# Minibinder design review: IrrE N-terminal-like domain-containing protein

The target was a bacterial IrrE N-terminal-like domain-containing protein.

Target sequence: MSKSAEWTKLSQFQKSVIEKQHSEVPVKLGQIAKDLGLVVKKTTLTANISGQIKEEQDGTVNIKINRHDVKTRQRYTLAHEISHFLLHRHLLKDGITDDVLYRSSQSTAIEREADRLAADIIMPMEHVLRLKQLHATDKKGELLYEAIAEDMAVSAIALKNRLGVK

Starting minibinder: RRLTPAERRRAFERLLRLFRAGDFDGIRRMAHALPPFFRRFLVRFSGEGVEDPAALRALFDRHEREEQ

A model of the two together, with the target as the first chain:
Amino acid sequence: MSKSAEWTKLSQFQKSVIEKQHSEVPVKLGQIAKDLGLVVKKTTLTANISGQIKEEQDGTVNIKINRHDVKTRQRYTLAHEISHFLLHRHLLKDGITDDVLYRSSQSTAIEREADRLAADIIMPMEHVLRLKQLHATDKKGELLYEAIAEDMAVSAIALKNRLGVK
Amino acid sequence: RRLTPAERRRAFERLLRLFRAGDFDGIRRMAHALPPFFRRFLVRFSGEGVEDPAALRALFDRHEREEQ
Repeated sequence: MSKSAEWTKLSQFQKSVIEKQHSEVPVKLGQIAKDLGLVVKKTTLTANISGQIKEEQDGTVNIKINRHDVKTRQRYTLAHEISHFLLHRHLLKDGITDDVLYRSSQSTAIEREADRLAADIIMPMEHVLRLKQLHATDKKGELLYEAIAEDMAVSAIALKNRLGVK
Repeated sequence: RRLTPAERRRAFERLLRLFRAGDFDGIRRMAHALPPFFRRFLVRFSGEGVEDPAALRALFDRHEREEQ
């Protein structure tokens, strides 16, 4: 089982919500969000925006997913925004006051943290390794990775990154 | 329809019993069945990383103050 540093910071409740959905693949990210009390909406966003997460004045946390993205990207975006809620909630409430065009190296680190946790959420390593063993009986190379990614409803690129394959 | 302060406190005591029992599915279901005050509390609980009953009570007390 993969355990990012970000995963180890999660509470027992947070881990239990995610792990409940790790009994099967593809991971039901919408159910995870619901169980955390988050509101998820698929909507039209501008072409360069895959998703948004915002804490409203009344404490409601809304995630918007661009409905025009391909489904695997929508799913990864949802895992990424859930990760921001779990790791960076304090930033969602205060709002990032910096202009989006004016990003710092710390903003890049925050995104990398979210991506590491998102991978733990959407691609549990136990299933990645199980599916790799399953498909390796009759597939090799790119075809193997594509088969695993299809079963997990993620992109082949995301799956290869999860395994550290170039 | 809103809960009275006494009703909110009784509902919280049920959540606290579920928390002590480790019944996280029960917490989630109960928070979703109750008025928006408790659904918003679930969000706060989910995001704060609460690990013990004293921390949970402190979070509820803060939530109640901030909801006023």

All structures and outcomes here were computed, and none was measured in a lab.

## Design 1: F24Y/F45L/E51D

With F24Y/F45L/E51D installed, the design was predicted to be a far superior binder, and it became the working design. Binder Tyr24, in helix 2, kept its predecessor's packing against target Gln12, Phe13 and Ser16, while Leu45, in helix 3, still met that same phenylalanine. The shorter loop residue Asp51 stayed against target Ser11 and added a hydrogen bond to the Gln12 backbone.

Elsewhere, binder Ile27 reached target Phe13, while binder Arg28, His32 and Leu42 lost, respectively, a salt bridge to target Asp35, a hydrogen bond to the Lys34 backbone and contact with Leu36. This comparison alone could not divide the credit among the edits.

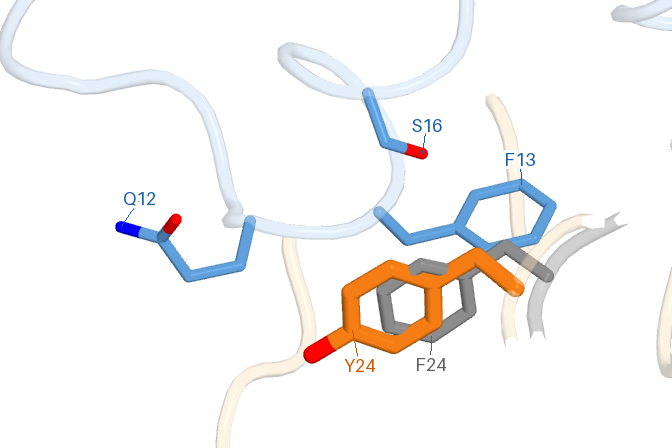
F24Y beside target Gln12, Phe13 and Ser16, with the old side chain in gray, the new one in orange and target residues in blue. Only one of the repeated predictions is pictured each time, with dashes for its possible hydrogen bonds; the description keeps to bonds found in a majority of the models.

## Design 2: Y24Q/S46F/G49L

The predicted change in binding for Y24Q/S46F/G49L was a large decrease, and the binder could not be placed reliably. In the working design, Ser46 in helix 3 lay against target Leu36 and Phe85, hydrogen bonding to the Leu36 backbone and, through its own backbone, to target Gln14. Phenylalanine may have been too bulky there. However, the binder also lost its ring at position 24 and a loop glycine at the interface edge, so the cause remained open.

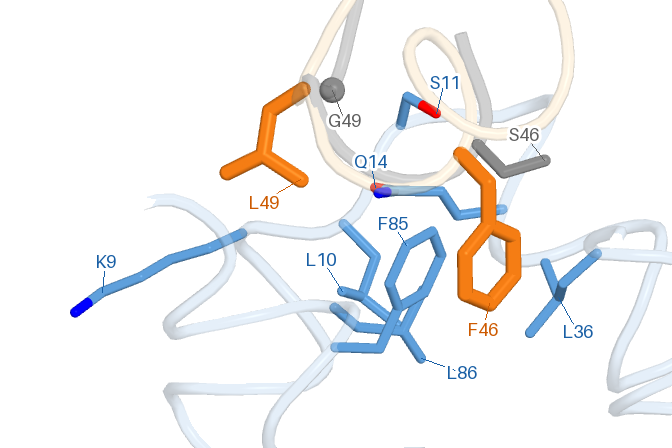
S46F and G49L near target Ser11, Gln14, Leu36 and Phe85, with the variant laid onto the earlier design's pose.

## Design 3: R28F/V43Y/L45I

R28F/V43Y/L45I greatly weakened predicted affinity for the target. In binder helix 2, Phe28 retained the arginine's packing against target Phe13, Val17 and Asp35 but could not supply its hydrogen bond to Ser16. In helix 3, Tyr43 met target Asp35, Leu36 and Gly37, and Ile45 stayed on target Phe13. Binder positions 43 and 46 both lost contact with target Phe85, suggesting that this helix sat less well.

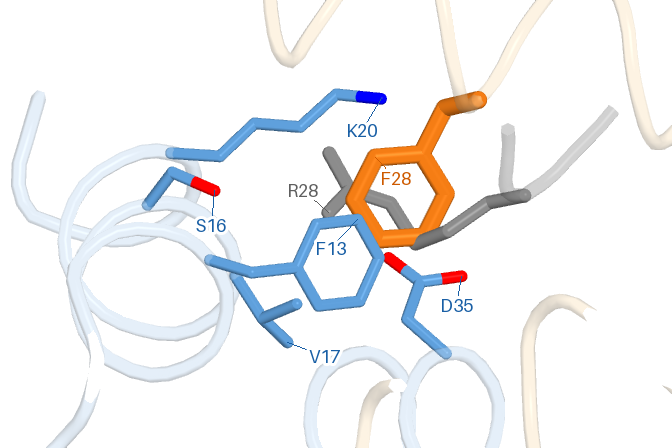
R28F with target Phe13, Ser16, Val17, Lys20 and Asp35.

## Design 4: R28I/V43A/G47A

Carrying R28I/V43A/G47A, the design was modelled as a roughly equivalent binder, and the edits were not kept. Binder Ile28 touched only target Phe13 and Asp35. Binder Ala43 held on to target Gly37 but no longer reached Phe85, while Ala47, one helical turn along, picked up target Phe85 and Arg89. Gains and losses may have cancelled.

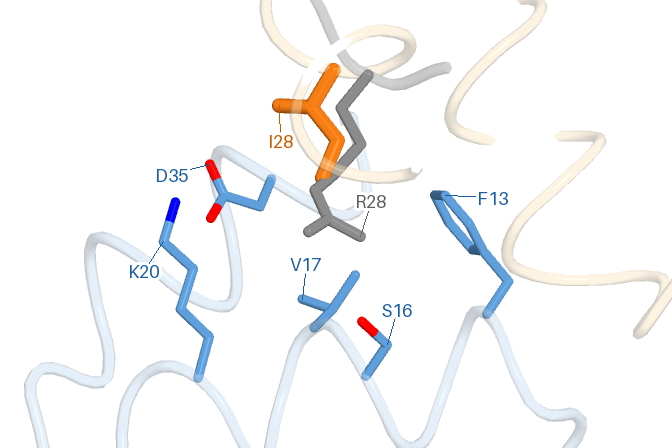
R28I with target Phe13, Ser16, Val17, Lys20 and Asp35.

## Design 5: R44Y

For R44Y, the computed change in binding was a decrease. Position 44, in binder helix 3, only grazed target Arg89 as either arginine or tyrosine, and the backbone of binder Val43 gained a hydrogen bond to that residue. These contacts did not explain the loss, and Arg44 stayed.

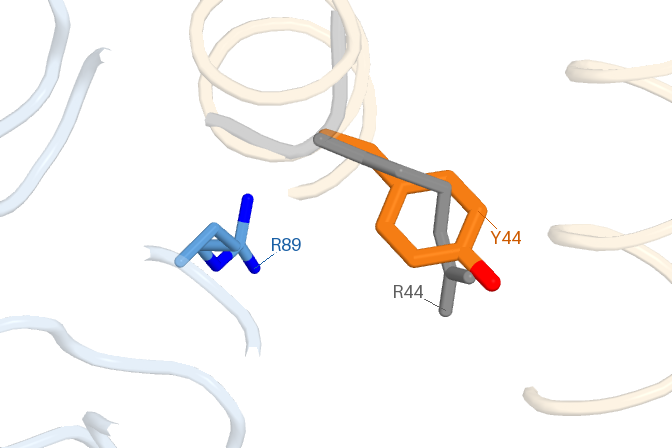
R44Y beside target Arg89.

## Design 6: S46D

S46D sharply lowered predicted affinity and left the binder without a dependable pose. As a single edit, it showed that position 46 was sensitive in its own right. Serine's small hydroxyl can donate a hydrogen bond to a backbone carbonyl such as that of target Leu36. Aspartate normally cannot, and its charge was probably also costly beside the nonpolar side chains of target Leu36 and Phe85.

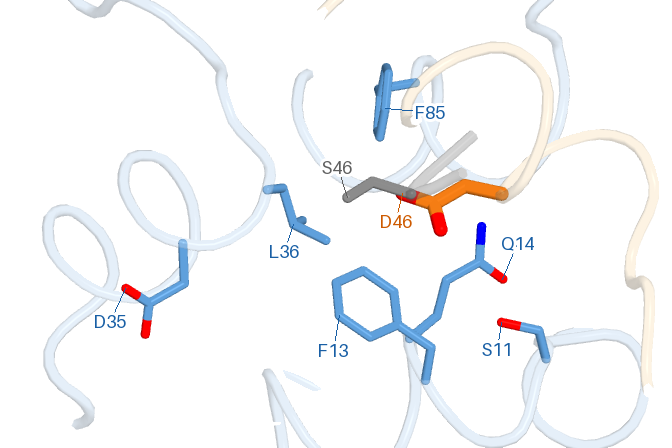
S46D among target Phe13, Gln14, Leu36 and Phe85.

## Design 7: D25F/S46I/G47F

With D25F/S46I/G47F in place, the design was expected to be a far inferior binder, and its placement was uncertain. The edits removed the charge that paired binder Asp25, in helix 2, with target Lys20, took away the Ser46 hydroxyl, and put a ring where binder Gly47 had skimmed the target. Any of these could have contributed.

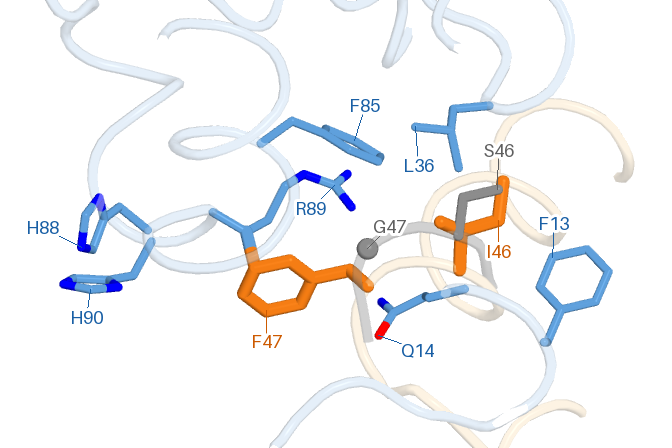
S46I and G47F near target Gln14, Leu36, Phe85 and Arg89.

## Design 8: D25H

The modelled effect of D25H on binding was a large decrease. Binder His25 still rested against target Lys20, but the salt bridge was gone, and binder Arg28 lost its packing against target Phe13 and Val17. Histidine is mostly uncharged at neutral pH, so the result suggested that position 25 needed a negative charge as well as contact with the lysine.

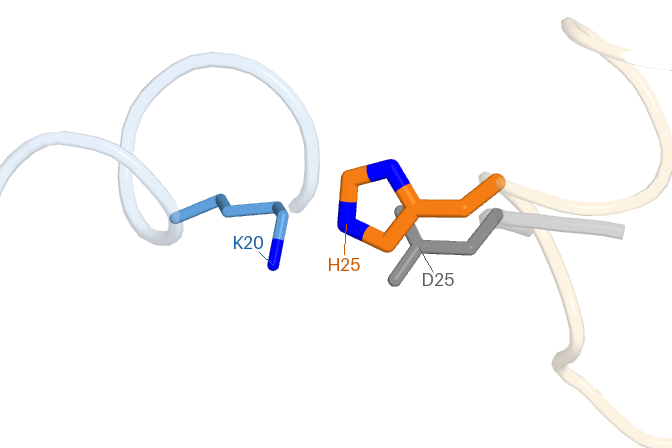
D25H beside target Lys20.

## Design 9: Y24L/D25W/G47S

Y24L/D25W/G47S weakened computed affinity severely, and no trustworthy arrangement of the complex emerged. Tryptophan could not form a salt bridge with target Lys20, so the loss was consistent with D25H. The effects of removing the binder's Tyr24 ring and adding a side chain at position 47 could not be separated from it.

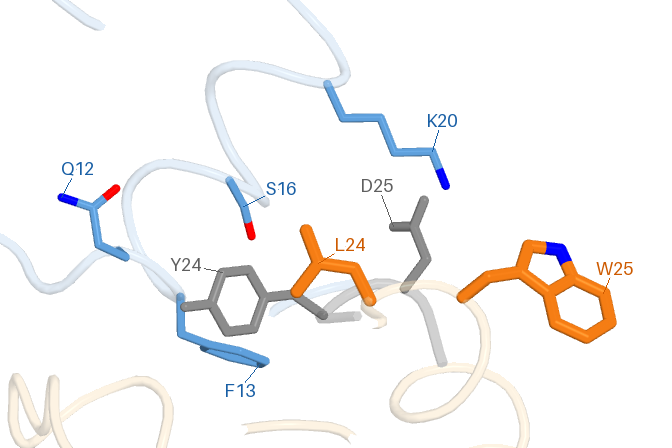
Y24L and D25W near target Gln12, Phe13, Ser16 and Lys20, with the variant laid onto the earlier design's pose.

## Design 10: I27V

With I27V installed, the design was predicted to be a superior binder, and it replaced design 1 as the working design. Val27, in binder helix 2, still touched target Phe13 despite having one carbon fewer. Binder Phe19, in helix 1, now reached that residue too, and binder Arg28 hydrogen bonded to its backbone while leaving the like charge of target Lys20. Binder His32 regained its bond to the target Lys34 backbone. The smaller side chain may have let its neighbours settle more closely around the target.

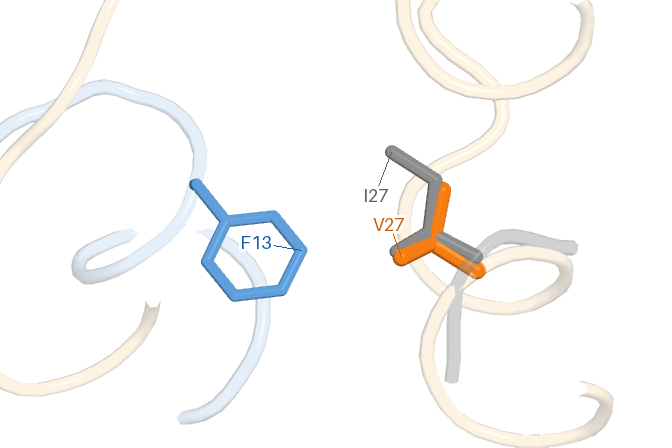
I27V beside target Phe13.

## Design 11: F19M

For F19M, the predicted change in binding was a steep decrease from the new working design. Binder Met19 kept contact with target Phe13, but the contacts of helix 2 shifted: Tyr24 traded target Gln12 for Val17, Val27 left target Phe13, and Asp25 stopped packing against target Lys20 and approached the like charge of target Asp35. The phenylalanine at position 19 may have helped hold that helix in place.

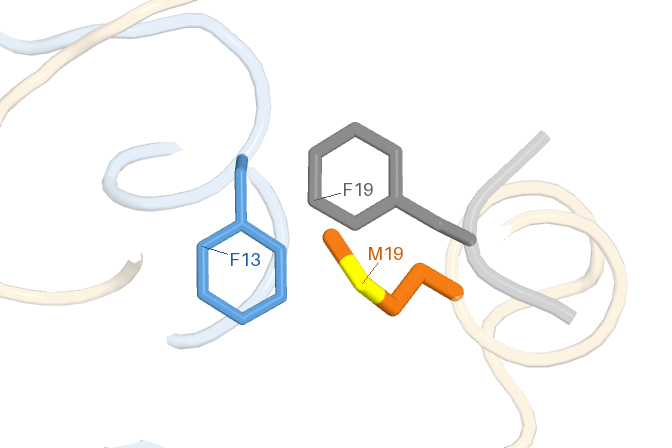
F19M beside target Phe13, with the old binder laid onto the new pose.

## Design 12: L45F

L45F, a return to the starting residue, reduced predicted affinity. Binder Phe45 met target Phe13, but binder Phe19 and Val27 no longer did, and Arg28 lost its bond to that residue's backbone. The larger ring plausibly crowded out its neighbours. Leu45 was retained, and the reversal suggested that it had supplied part of the gain in design 1.

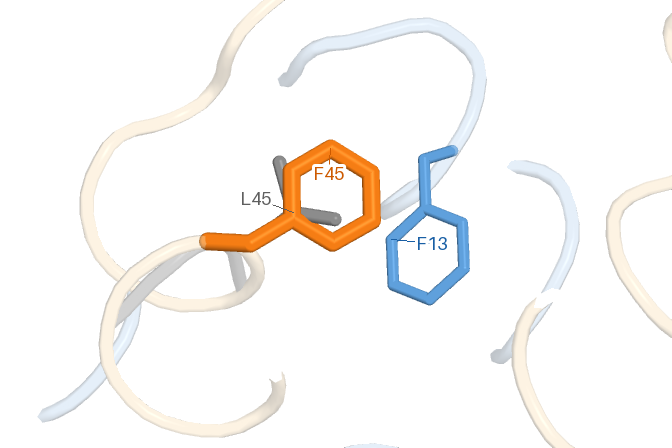
L45F beside target Phe13.

## Design 13: D51T

With D51T, the design was computed to be an essentially equivalent binder, so Asp51 stayed. Thr51, in the binder loop, only brushed target Ser11 and lacked the hydrogen bond to the Gln12 backbone. That bond therefore seemed dispensable, although a new one from the binder's Val43 backbone to target Arg89 may have compensated.

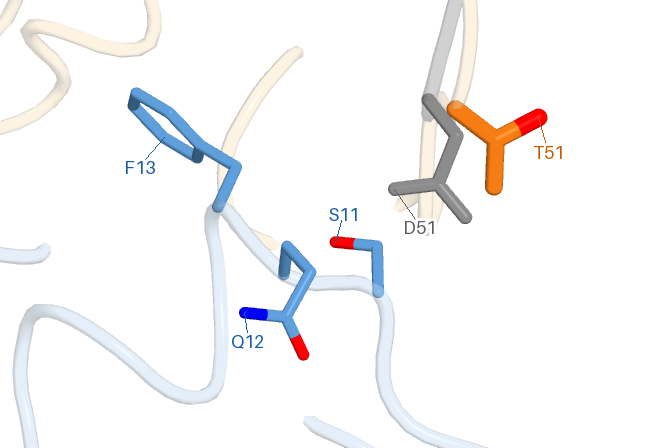
D51T near target Ser11, Gln12 and Phe13.

## Design 14: R28V/S46D/D51N

The expected change in binding for R28V/S46D/D51N was a large decrease. Binder Asp46 formed a salt bridge with target Arg89 in place of all the serine's contacts with Gln14, Leu36 and Phe85. Binder Val28 lay against target Phe13 and Asp35, Asn51 scarcely reached target Gln12, and binder Val27 and Leu42 came away from target Phe13. Given design 6, S46D was the likeliest cause, despite its new salt bridge.

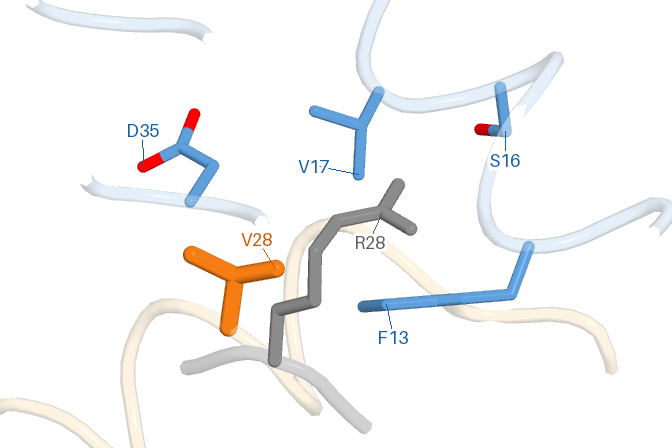
R28V with target Phe13, Ser16, Val17 and Asp35.

## Design 15: V43G

V43G greatly weakened modelled affinity. Binder Val43 had covered target Gly37 and Phe85, whereas glycine made only glancing contacts there. Glycine also favors a helix less, so lost packing and a looser helix 3 were both plausible causes. Alanine had been tolerated here in design 4, but only alongside two other edits.

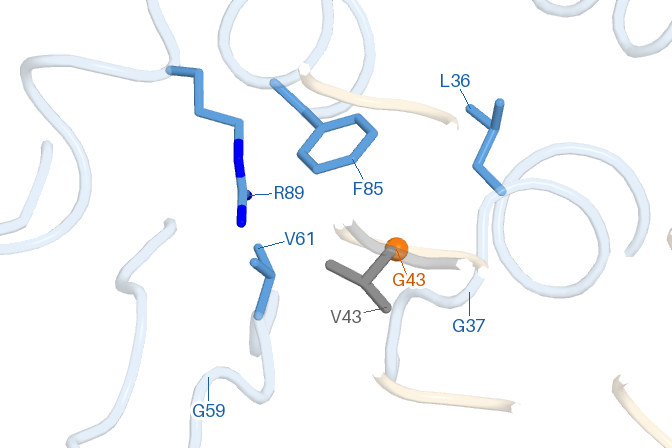
V43G near target Leu36, Gly37, Phe85 and Arg89.

## Design 16: D51F

With D51F in place, the design was predicted to bind about as well as before, and the edit was not adopted. Binder Phe51 lay against target Leu10 and Ser11 and gave up the hydrogen bond to the Gln12 backbone. Together with D51T, this suggested that the loop position accepted very different side chains.

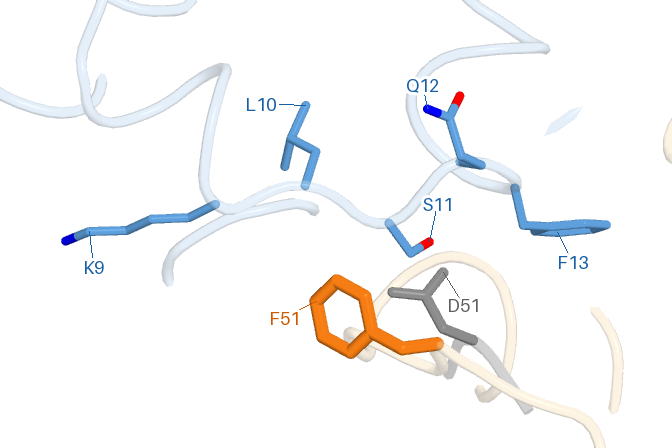
D51F near target Leu10, Ser11 and Gln12.

## Design 17: F19W

The computed change in binding for F19W was a large decrease. Although bigger, binder Trp19 hardly reached target Phe13. Binder Arg28 lost its hydrogen bonds to target Phe13 and Ser16, and binder His32 lost its bond to target Lys34. As with methionine, an edit in helix 1 disturbed the contacts of helix 2, pointing to a need for phenylalanine's particular shape.

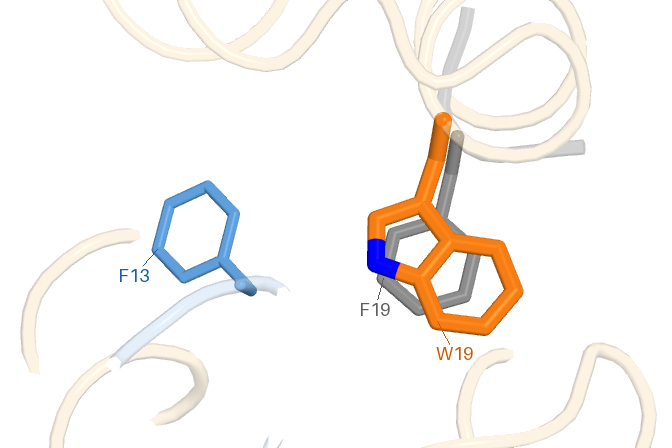
F19W beside target Phe13.

## Design 18: R28V

R28V alone greatly improved predicted affinity and was carried into the working design. Binder Val28 kept packing against target Phe13 and Asp35 while giving up Val17 and both of the arginine's hydrogen bonds. Binder His32 gained packing against target Lys34, and binder Leu42 against target Gly37, though binder Phe19 lost its contact with target Phe13. A compact nonpolar side chain may have fitted better than a long, flexible cation. The same edit had appeared in design 14, where its companions apparently masked the benefit.

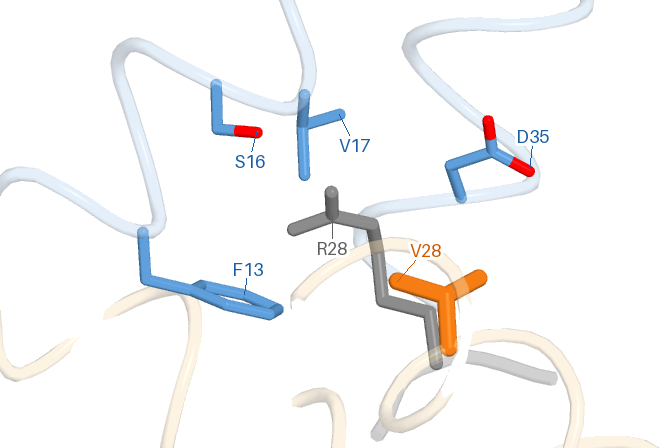
R28V among target Phe13, Ser16, Val17 and Asp35.

## The combined edits: F24Y/I27V/R28V/F45L/E51D

Design 18 was the best overall. It had a confidently modelled interface and was predicted to bind far better than the starting minibinder.

Final sequence: RRLTPAERRRAFERLLRLFRAGDYDGVVRMAHALPPFFRRFLVRLSGEGVDDPAALRALFDRHEREEQ

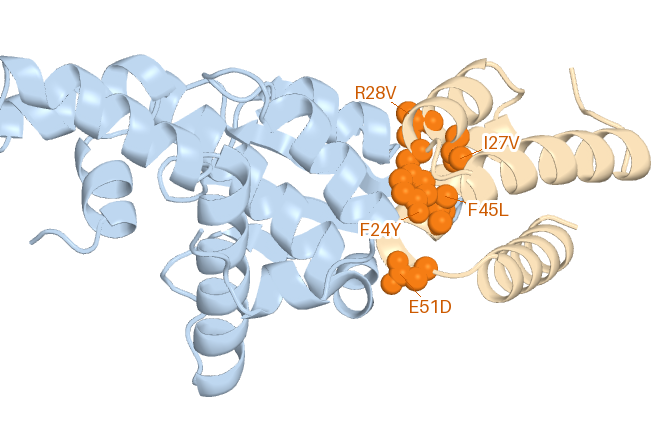
The whole final complex, with the target in pale blue, the binder in pale orange and the side chains that differ from the start as orange spheres.

## What the predictions favored

The predictions favored modestly sized nonpolar side chains around target Phe13. Binder Val27, Val28, Leu42 and Leu45 surrounded it, together with the ring of Tyr24. Single edits supported valine over isoleucine at 27, valine over arginine at 28 and leucine over phenylalanine at 45. Binder Phe19 was preferred to methionine and tryptophan, perhaps as structural support, since its direct contact was absent from the best design.

Two polar binder positions also carried the interface: an acidic Asp25 opposite target Lys20, and a small, hydrogen-bonding Ser46 against target Gln14, Leu36 and Phe85. Every design that replaced either was predicted to bind far worse. Binder Val43 supplied compact packing against target Gly37 and Phe85, while His32, which was never varied, bonded to the target Lys34 backbone. Loop position 51 was permissive.

The predictions argued against losing the charge at binder position 25, against glycine at 43 and tyrosine at 44, and against aspartate at 46. Bulky residues at 46 also looked unfavorable, though they were tried only in combination with other edits.